User: Which surface of the target does this nanobody cover? The target is a nuclear transport factor 2 family protein from Hyphomicrobiales, possibly just one domain of it.

Target sequence: MIYEHGLIMAEGDFVMVHGRFSGNGRAAAFVAVDIVRLENGVLAEHWDVLQDEATQAGSASGLPMFGATFPA

Starting nanobody: QVQLVESGGGLVQAGGSLRLSCAASGRTISNIIMGWFRQAPGKERDIVAAIGSSNGYSYYADSVKGRFTISRDNAKNTVYLQMNSLKPEDTAVYYCNAWDFDPDTRRFSLSWGQGTQVTVSS

Here is the predicted structure of the unmutated complex.
């Protein structure tokens, strides 16, 4: 599985990373948000939310979920 | 295992500039998230900036936006923090860190440097 990361944000002890997982044998990649909480430099907690990456045909918004372009 | 060594800290007057370097070894950094944190006396270690792989997205804490720039040189396996318009409030030990993500287990592994002192005199 391959991980690409996009937007990185932080607030207080939390860091949030927008990312894409591919190469797992599925036709669609996952788009993810990973949220970690740091305590004094140590990773204390980790959550994620994943969704199948939409193609242009399947997109309600008309905008890519990750990056600038829709997947093929 | 990635090993990280920070350099470039020192004493500088307010309004001055420094460039911190973070040399990585044991692992290429081209596809991992790299960050700079800082710790002032009596305070917790706080995020300053982070940079994604290649020409990916960058994050800056509000207190440093417009003054600090994180960058990477993958050929040198090195991350930089250009610090301009320094203030006494920027005085801290600055730490480089690496966020190595294992996509198969979906776990982050955090690595830290030893830190470099930055002191900004008024």
């Amino acid at each position: 599985m391959i991980y690409e990361h996009g937007l990185i944000m932080a607030e207080g002890d939390f860091v949030m990373v927008h990312g894409r997982f591919s190469g797992n044998g599925r036709a669609a990649a996952f788009v993810a948000v990973d949220i970690v909480r740091l305590e004094n430099g140590v990773l204390a907690e980790h959550w994620d939310v994943l969704q199948d990456e939409a193609t242009q045909a399947g997109s309600a918004s008309g905008l890519p979920m990750f990056g600038a372009t829709f997947p093929a | 295992q990635v090993q990280l060594v920070e350099s470039g800290g020192g004493l500088v007057q307010a309004g001055g500039s420094l460039r911190l370097s973070c040399a990585a070894s044991g692992r290429t950094i081209s596809n991992i998230i790299m960050g700079w944190f800082r710790q002032a006396p009596g305070k917790e270690r706080d995020i300053v900036a982070a940079i994604g792989s290649s020409n990916g997205y960058s994050y800056y804490a509000d207190s440093v936006k417009g003054r600090f720039t994180i960058s990477r040189d993958n050929a040198k396996n090195t991350v930089y923090l250009q610090m301009n318009s320094l203030k006494p409030e920027d005085t801290a030990v600055y730490y480089c860190n690496a966020w190595d993500f294992d996509p198969d287990t979906r776990r982050f592994s955090l690595s830290w440097g030893q830190g470099t002192q930055v002191t900004v005199s008024s």

Expert: It covers a largely hydrophobic face of strands, with polar residues among and around them. The binder's CDR2 lies along the target's H5 to A10, while CDR3 reaches across Y3, F21, V36 and the acidic D34 and D48. Numbering is sequential along each chain, not by an antibody scheme.

All structures and binding effects here are inferred by computation, not observed. Each round makes swaps in the binder and compares the result with the parent, the best design up to then.

User: Is F101M predicted to disrupt association with the target?

Expert: No, it is predicted to promote association greatly, and it enters the parent. In CDR3, methionine rests against the target's Y3 and F21, as phenylalanine does. A flexible chain may fit these rings more comfortably, but the contacts don't explain so large a gain. The binder even loses R106's salt bridge to target D34.

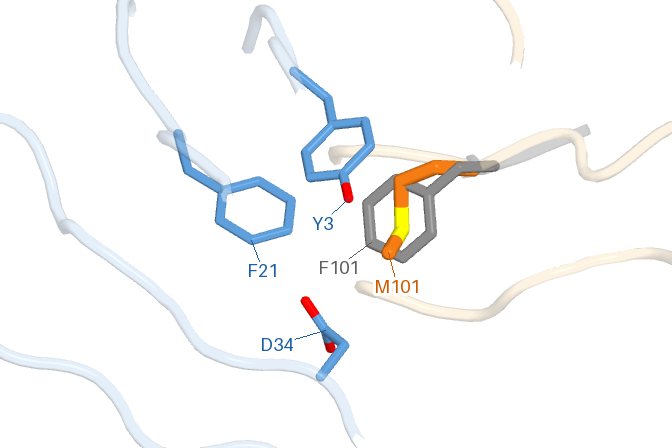
F101M near target Y3, F21 and D34, with the old side chain gray, the new one orange and target residues blue. Only one of the repeated predictions is pictured each time, with dashes for its possible hydrogen bonds; the text counts only contacts that most of the models share.

User: Is A50W expected to keep, gain or lose binding?

Expert: It is predicted to lose a great deal. The small CDR2 alanine sits against target I8. Tryptophan gives that up and only grazes V15, and the binder's Y59 also comes off I8. The indole is probably too bulky for this space.

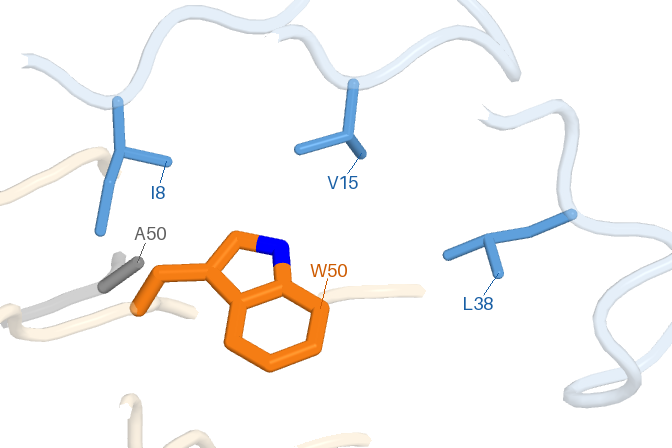
A50W with target I8, V15 and L38.

User: Would M101H with R106H be a predicted gain or loss?

Expert: A predicted loss. Histidine at 101 still meets target Y3 and F21, but is more polar than methionine. At 106, arginine lies against F21 and L50 and forms a salt bridge with D48, whereas the shorter histidine loses the bridge and only brushes the surface. This round can't divide the cost between them.

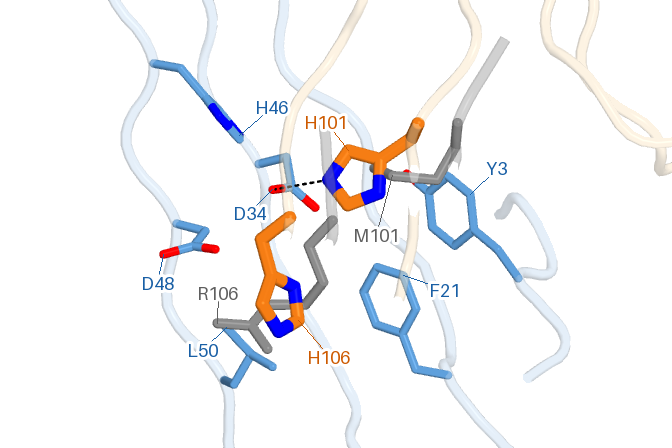
M101H and R106H among target Y3, F21, D48 and L50.

User: Is G52S with W99M modelled as an improvement or a regression?

Expert: An improvement in the model, and both swaps join the parent. Glycine 52 in CDR2 hardly reaches the target, while serine fits against H5, G6 and I8 and hydrogen-bonds to the G6 backbone. The binder's N31 and S54 also gain hydrogen bonds to H5.

In CDR3, tryptophan 99 covers target V15, V36 and L38, whereas methionine only skims V36. The new bonding network is a plausible source of the gain, but neither swap is tested alone.

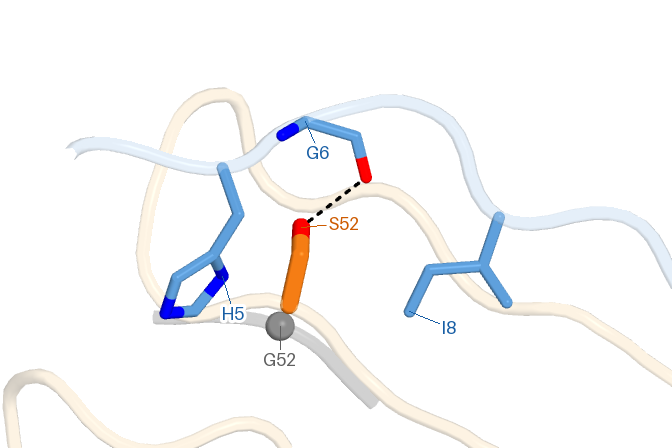
G52S beside target H5, G6 and I8.

User: Is S53M with L110I expected to bind less well than the parent?

Expert: Yes, the predicted binding is weaker. Serine 53 hydrogen-bonds to target H5 through both backbone and side chain, while methionine finds no lasting contact. In CDR3, isoleucine 110 meets target L43 just as leucine does, so suspicion falls on position 53.

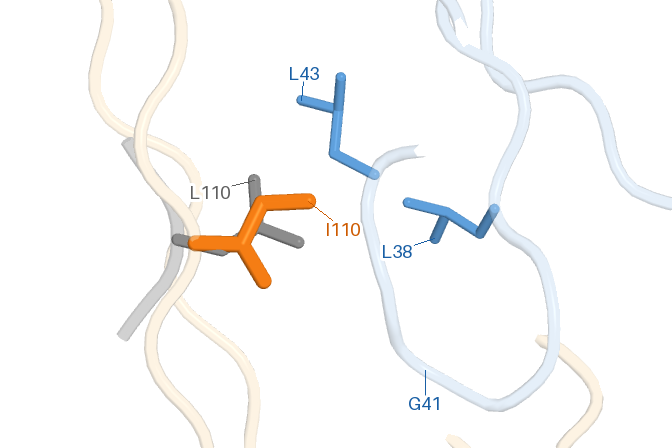
L110I near target L38, G41 and L43.

User: Is R106I predicted to disrupt association?

Expert: No, predicted association is about the same, so the parent stays. Isoleucine keeps the contact with target F21 but loses L50 and the D48 salt bridge. That bridge appears dispensable, perhaps because pairing charges barely repays the cost of stripping their water.

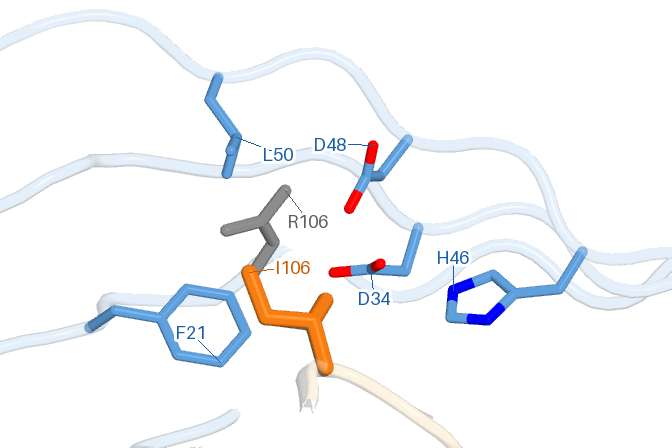
R106I with target F21, D48 and L50.

User: Should S53M with R106I keep, gain or lose predicted binding?

Expert: It is expected to lose binding. Isoleucine again holds target F21, while methionine again lets go of H5. Since R106I is neutral by itself, S53M is the likelier cause.

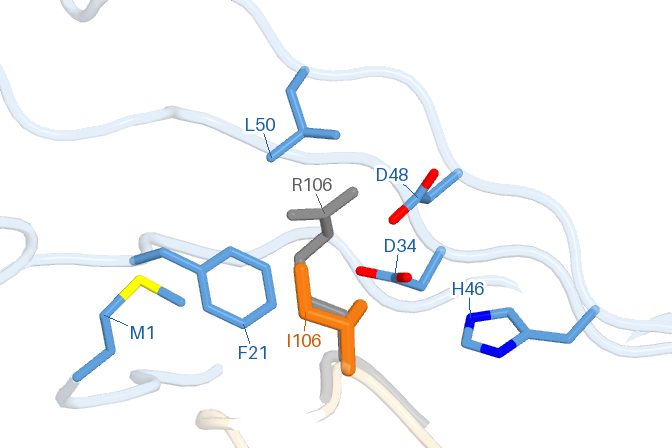
R106I near target F21, D34, D48 and L50.

User: Would S54G be a computed gain or loss?

Expert: Neither, as computed. Serine 54 in CDR2 hydrogen-bonds to the backbone of target H5, and glycine leaves only a faint contact. Those bonds seem expendable, possibly because neighboring binder residues still hold H5.

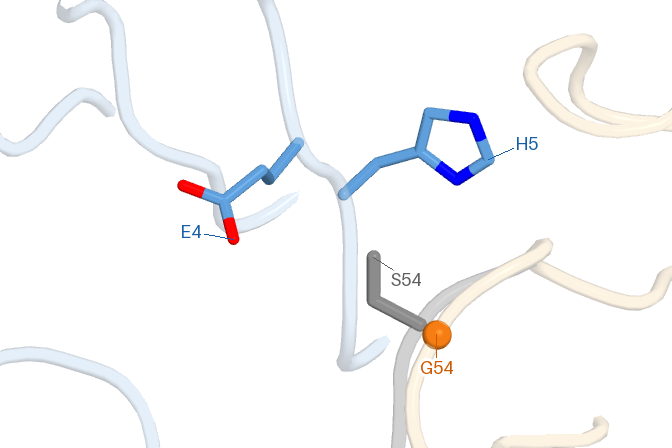
S54G beside target E4 and H5.

User: Is S53M alone a predicted improvement or regression?

Expert: A predicted regression, which isolates its cost. Methionine loses serine's bonds to target H5, and the surroundings rearrange: binder S52 loses its bond to G6, N31 releases H5, and A50 leaves I8. New bonds from binder S52 and N55 to H5 apparently don't compensate. The position seems to need a compact polar side chain.

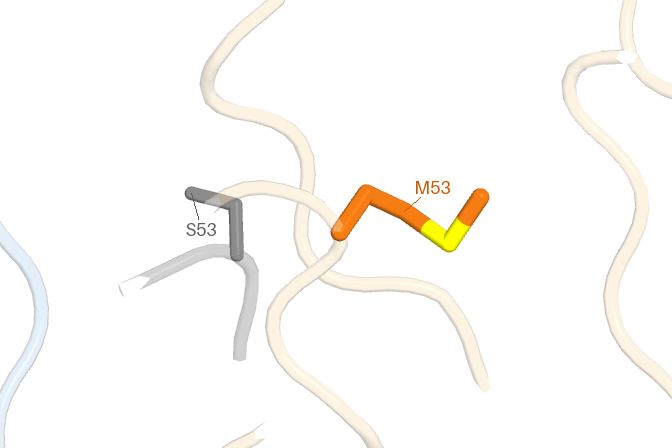
S53M, with the old binder laid onto the new pose and no target residue close enough to draw.

User: Is S54N with S58T predicted to bind less well than the parent?

Expert: No, comparable binding is predicted. Asparagine 54 trades the bonds to target H5 for glancing contacts with H5, G6 and F66, again suggesting a tolerant position. At 58, neither serine nor threonine engages the target consistently.

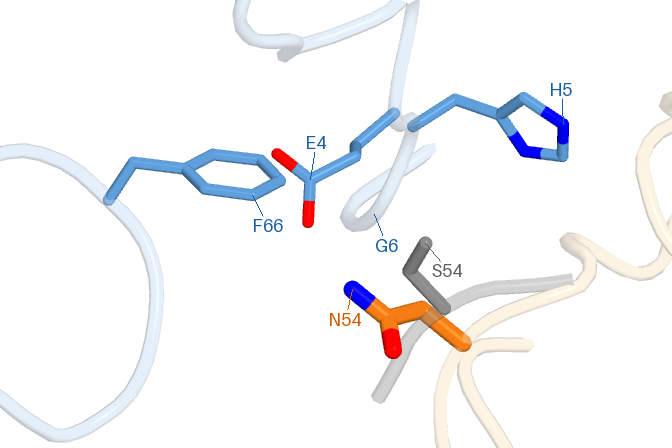
S54N with target H5, G6 and F66.

User: Does I32M disrupt the modelled association?

Expert: No, the modelled association is essentially unaffected. Both side chains at this CDR1 position only brush target H5, so little is at stake. Binder S54 loses its backbone bond to H5, again without evident cost.

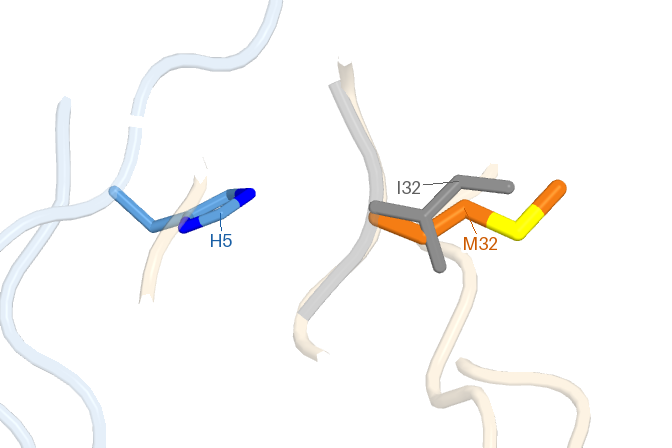
I32M near target H5.

User: Is Y59S with F108Q expected to keep, gain or lose binding?

Expert: It is expected to lose heavily. In CDR2, tyrosine 59 lies along target I8, M9 and A10; serine loses I8, though it hydrogen-bonds to the A10 backbone. In CDR3, phenylalanine 108 spans target Y3, D34, V36 and H46; glutamine retains only H46. Removing both rings probably uncovers hydrophobic surface, but their separate shares are unknown.

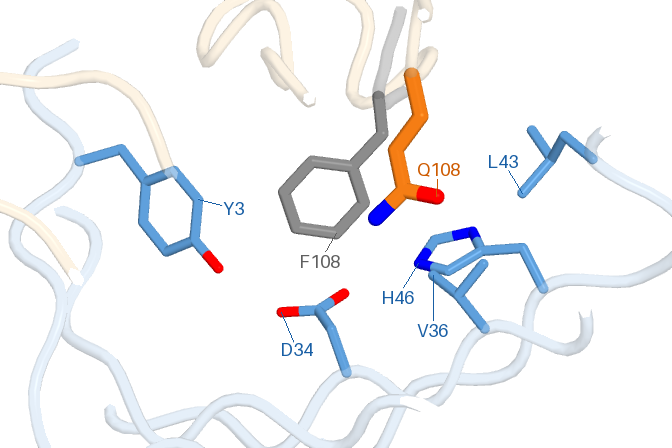
F108Q among target Y3, D34, V36 and H46.

User: Would I33G be a gain or a loss in the predictions?

Expert: A large predicted loss. This CDR1 isoleucine nestles against target H5 and V17. Glycine makes a backbone hydrogen bond to H5 but has no side chain to fill the space, and binder S52 loses its hold on G6. The likely cost is a cavity and a looser loop, which new hydrogen bonds elsewhere don't repay.

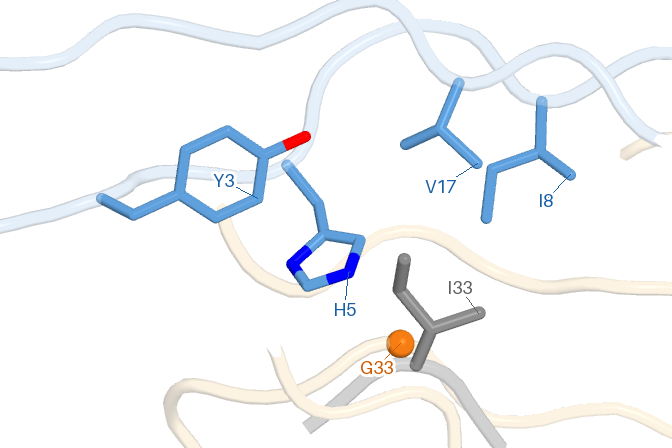
I33G with target Y3, H5, I8 and V17.

User: Is Y57L modelled as an improvement or a regression?

Expert: Neither; it is modelled on par with the parent. The CDR2 tyrosine rests on target G6 and L7, and leucine keeps only G6. The ring and its L7 contact appear optional.

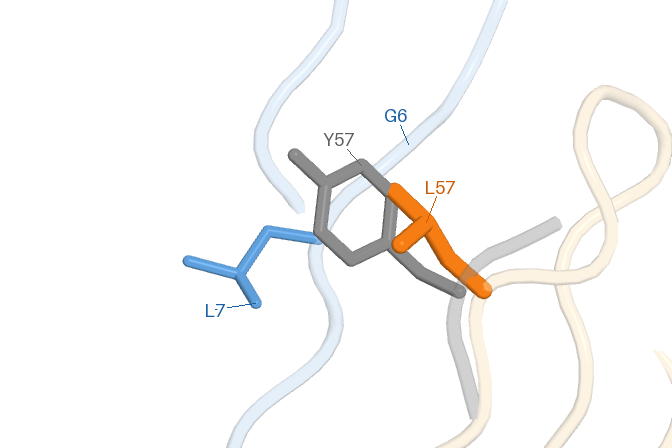
Y57L beside target G6 and L7.

User: Would S53N with Y57W be expected to bind less well?

Expert: No, similar binding is expected. Asparagine 53 preserves the hydrogen bonding to target H5 and adds a bond to its backbone, while tryptophan 57 covers G6 and L7 as tyrosine does. This fits a preference for compact polar residues at 53, though the extra bonding brings the pair no clear advantage.

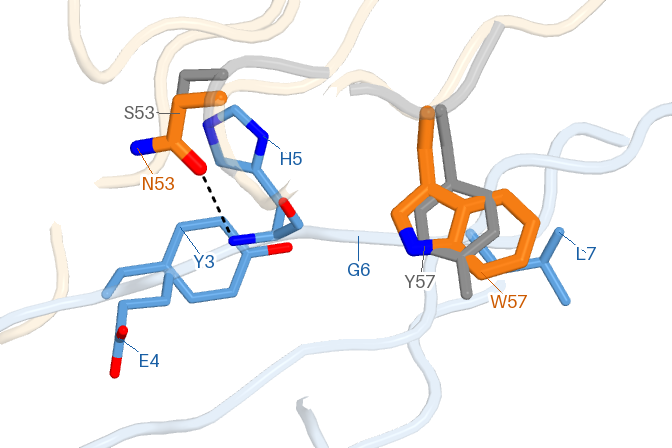
S53N and Y57W along target H5, G6 and L7.

User: Is I33Y with S52H predicted to disrupt association?

Expert: Yes, severe disruption is predicted. Tyrosine 33 keeps target H5 and V17, adds Y3 and I8, and bonds to the H18 backbone. But histidine 52 keeps only H5, losing G6 and I8, and binder S53 and S54 lose backbone bonds to H5. Either larger residue, or both, may be prying CDR2 off the strand.

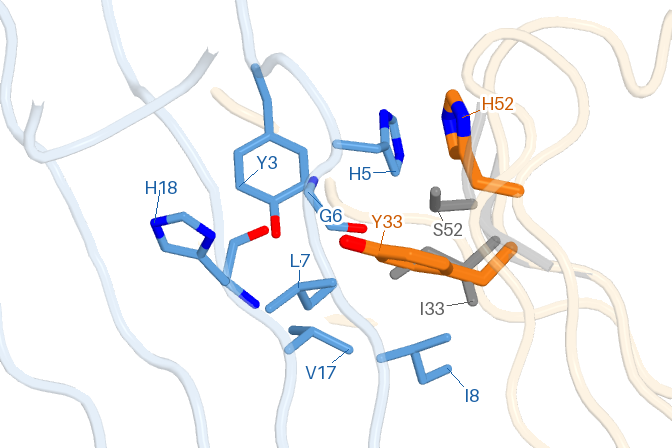
I33Y and S52H among target H5, G6, I8, V17 and H18.

User: Should F108W with L110F keep, gain or lose predicted binding?

Expert: It is predicted to lose binding. Tryptophan 108 retains phenylalanine's partners, adds target V17 and hydrogen-bonds to D34. Phenylalanine 110 moves from target L43 to V36 and L38. Meanwhile binder S52 and S54 lose their bonds to the G6 and H5 backbone, so the added CDR3 bulk may shift the whole binder.

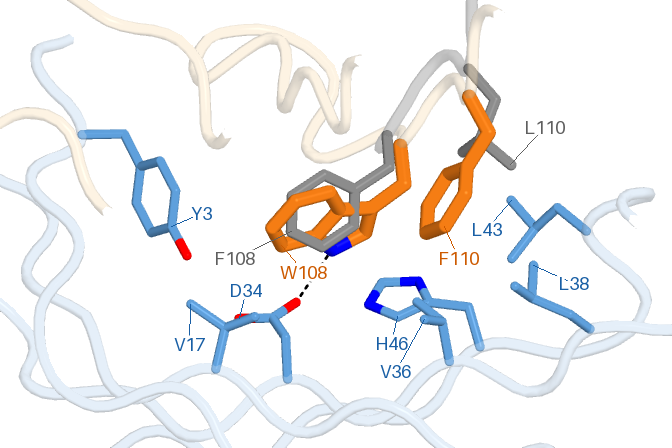
F108W and L110F with target V17, D34, V36, L38 and L43.

User: Would P103L with R106I be a computed gain or loss?

Expert: Neither, as computed, so the parent stays. In CDR3, leucine 103 keeps proline's contacts with target M1 and F21 but drops I2. Isoleucine 106 again keeps F21 without the D48 bridge. Hydrophobic contact around F21 seems sufficient.

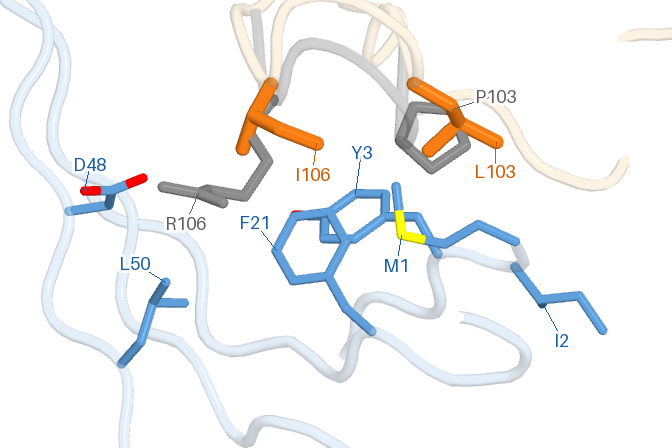
P103L and R106I near target M1, I2, F21 and D48.

User: Which design comes out best overall, and what does this target want from a binder?

Expert: The best carries F101M, G52S and W99M. It is predicted to bind far better than the starting design, with moderate confidence in the modelled interface.

Final nanobody: QVQLVESGGGLVQAGGSLRLSCAASGRTISNIIMGWFRQAPGKERDIVAAISSSNGYSYYADSVKGRFTISRDNAKNTVYLQMNSLKPEDTAVYYCNAMDMDPDTRRFSLSWGQGTQVTVSS

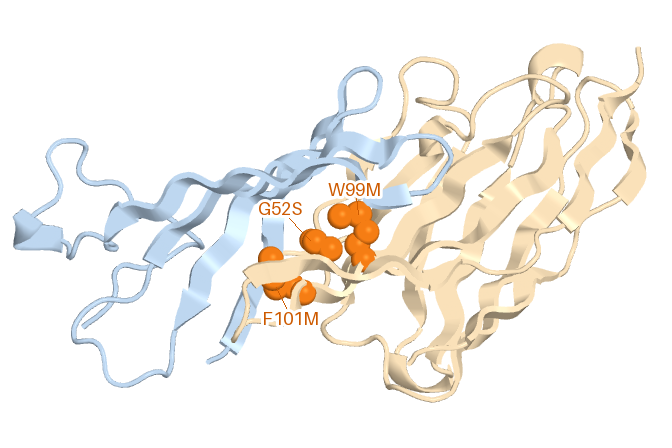
The whole final complex, with the target pale blue, the binder pale orange and the side chains that differ from the start as orange spheres.

Expert: The predictions favor a close fit along the target's H5 to I8. On the binder, that means a small residue at 50, serine at 52 to bond with the G6 backbone, a compact polar residue such as serine or asparagine at 53, and isoleucine at 33 against H5 and V17.

On the rest of the face they favor hydrophobic cover of the right size, above all methionine at binder position 101 against target Y3 and F21. Tyrosine at 59 over I8 to A10 and phenylalanine at 108 over Y3 and V36 look worth keeping, though the evidence comes from paired swaps. Binder positions 32, 54, 57, 58, 103 and 106 tolerate some change, and the salt bridge to target D48 looks optional.

The predictions argue against tryptophan at 50, methionine at 53 and glycine at 33. They also disfavor enlarging 33 and 52 or 108 and 110 together, putting histidine at both 101 and 106, and replacing both rings at 59 and 108 with polar residues. Extra contacts tend not to pay when CDR2 loses its grip on the target's H5 and G6.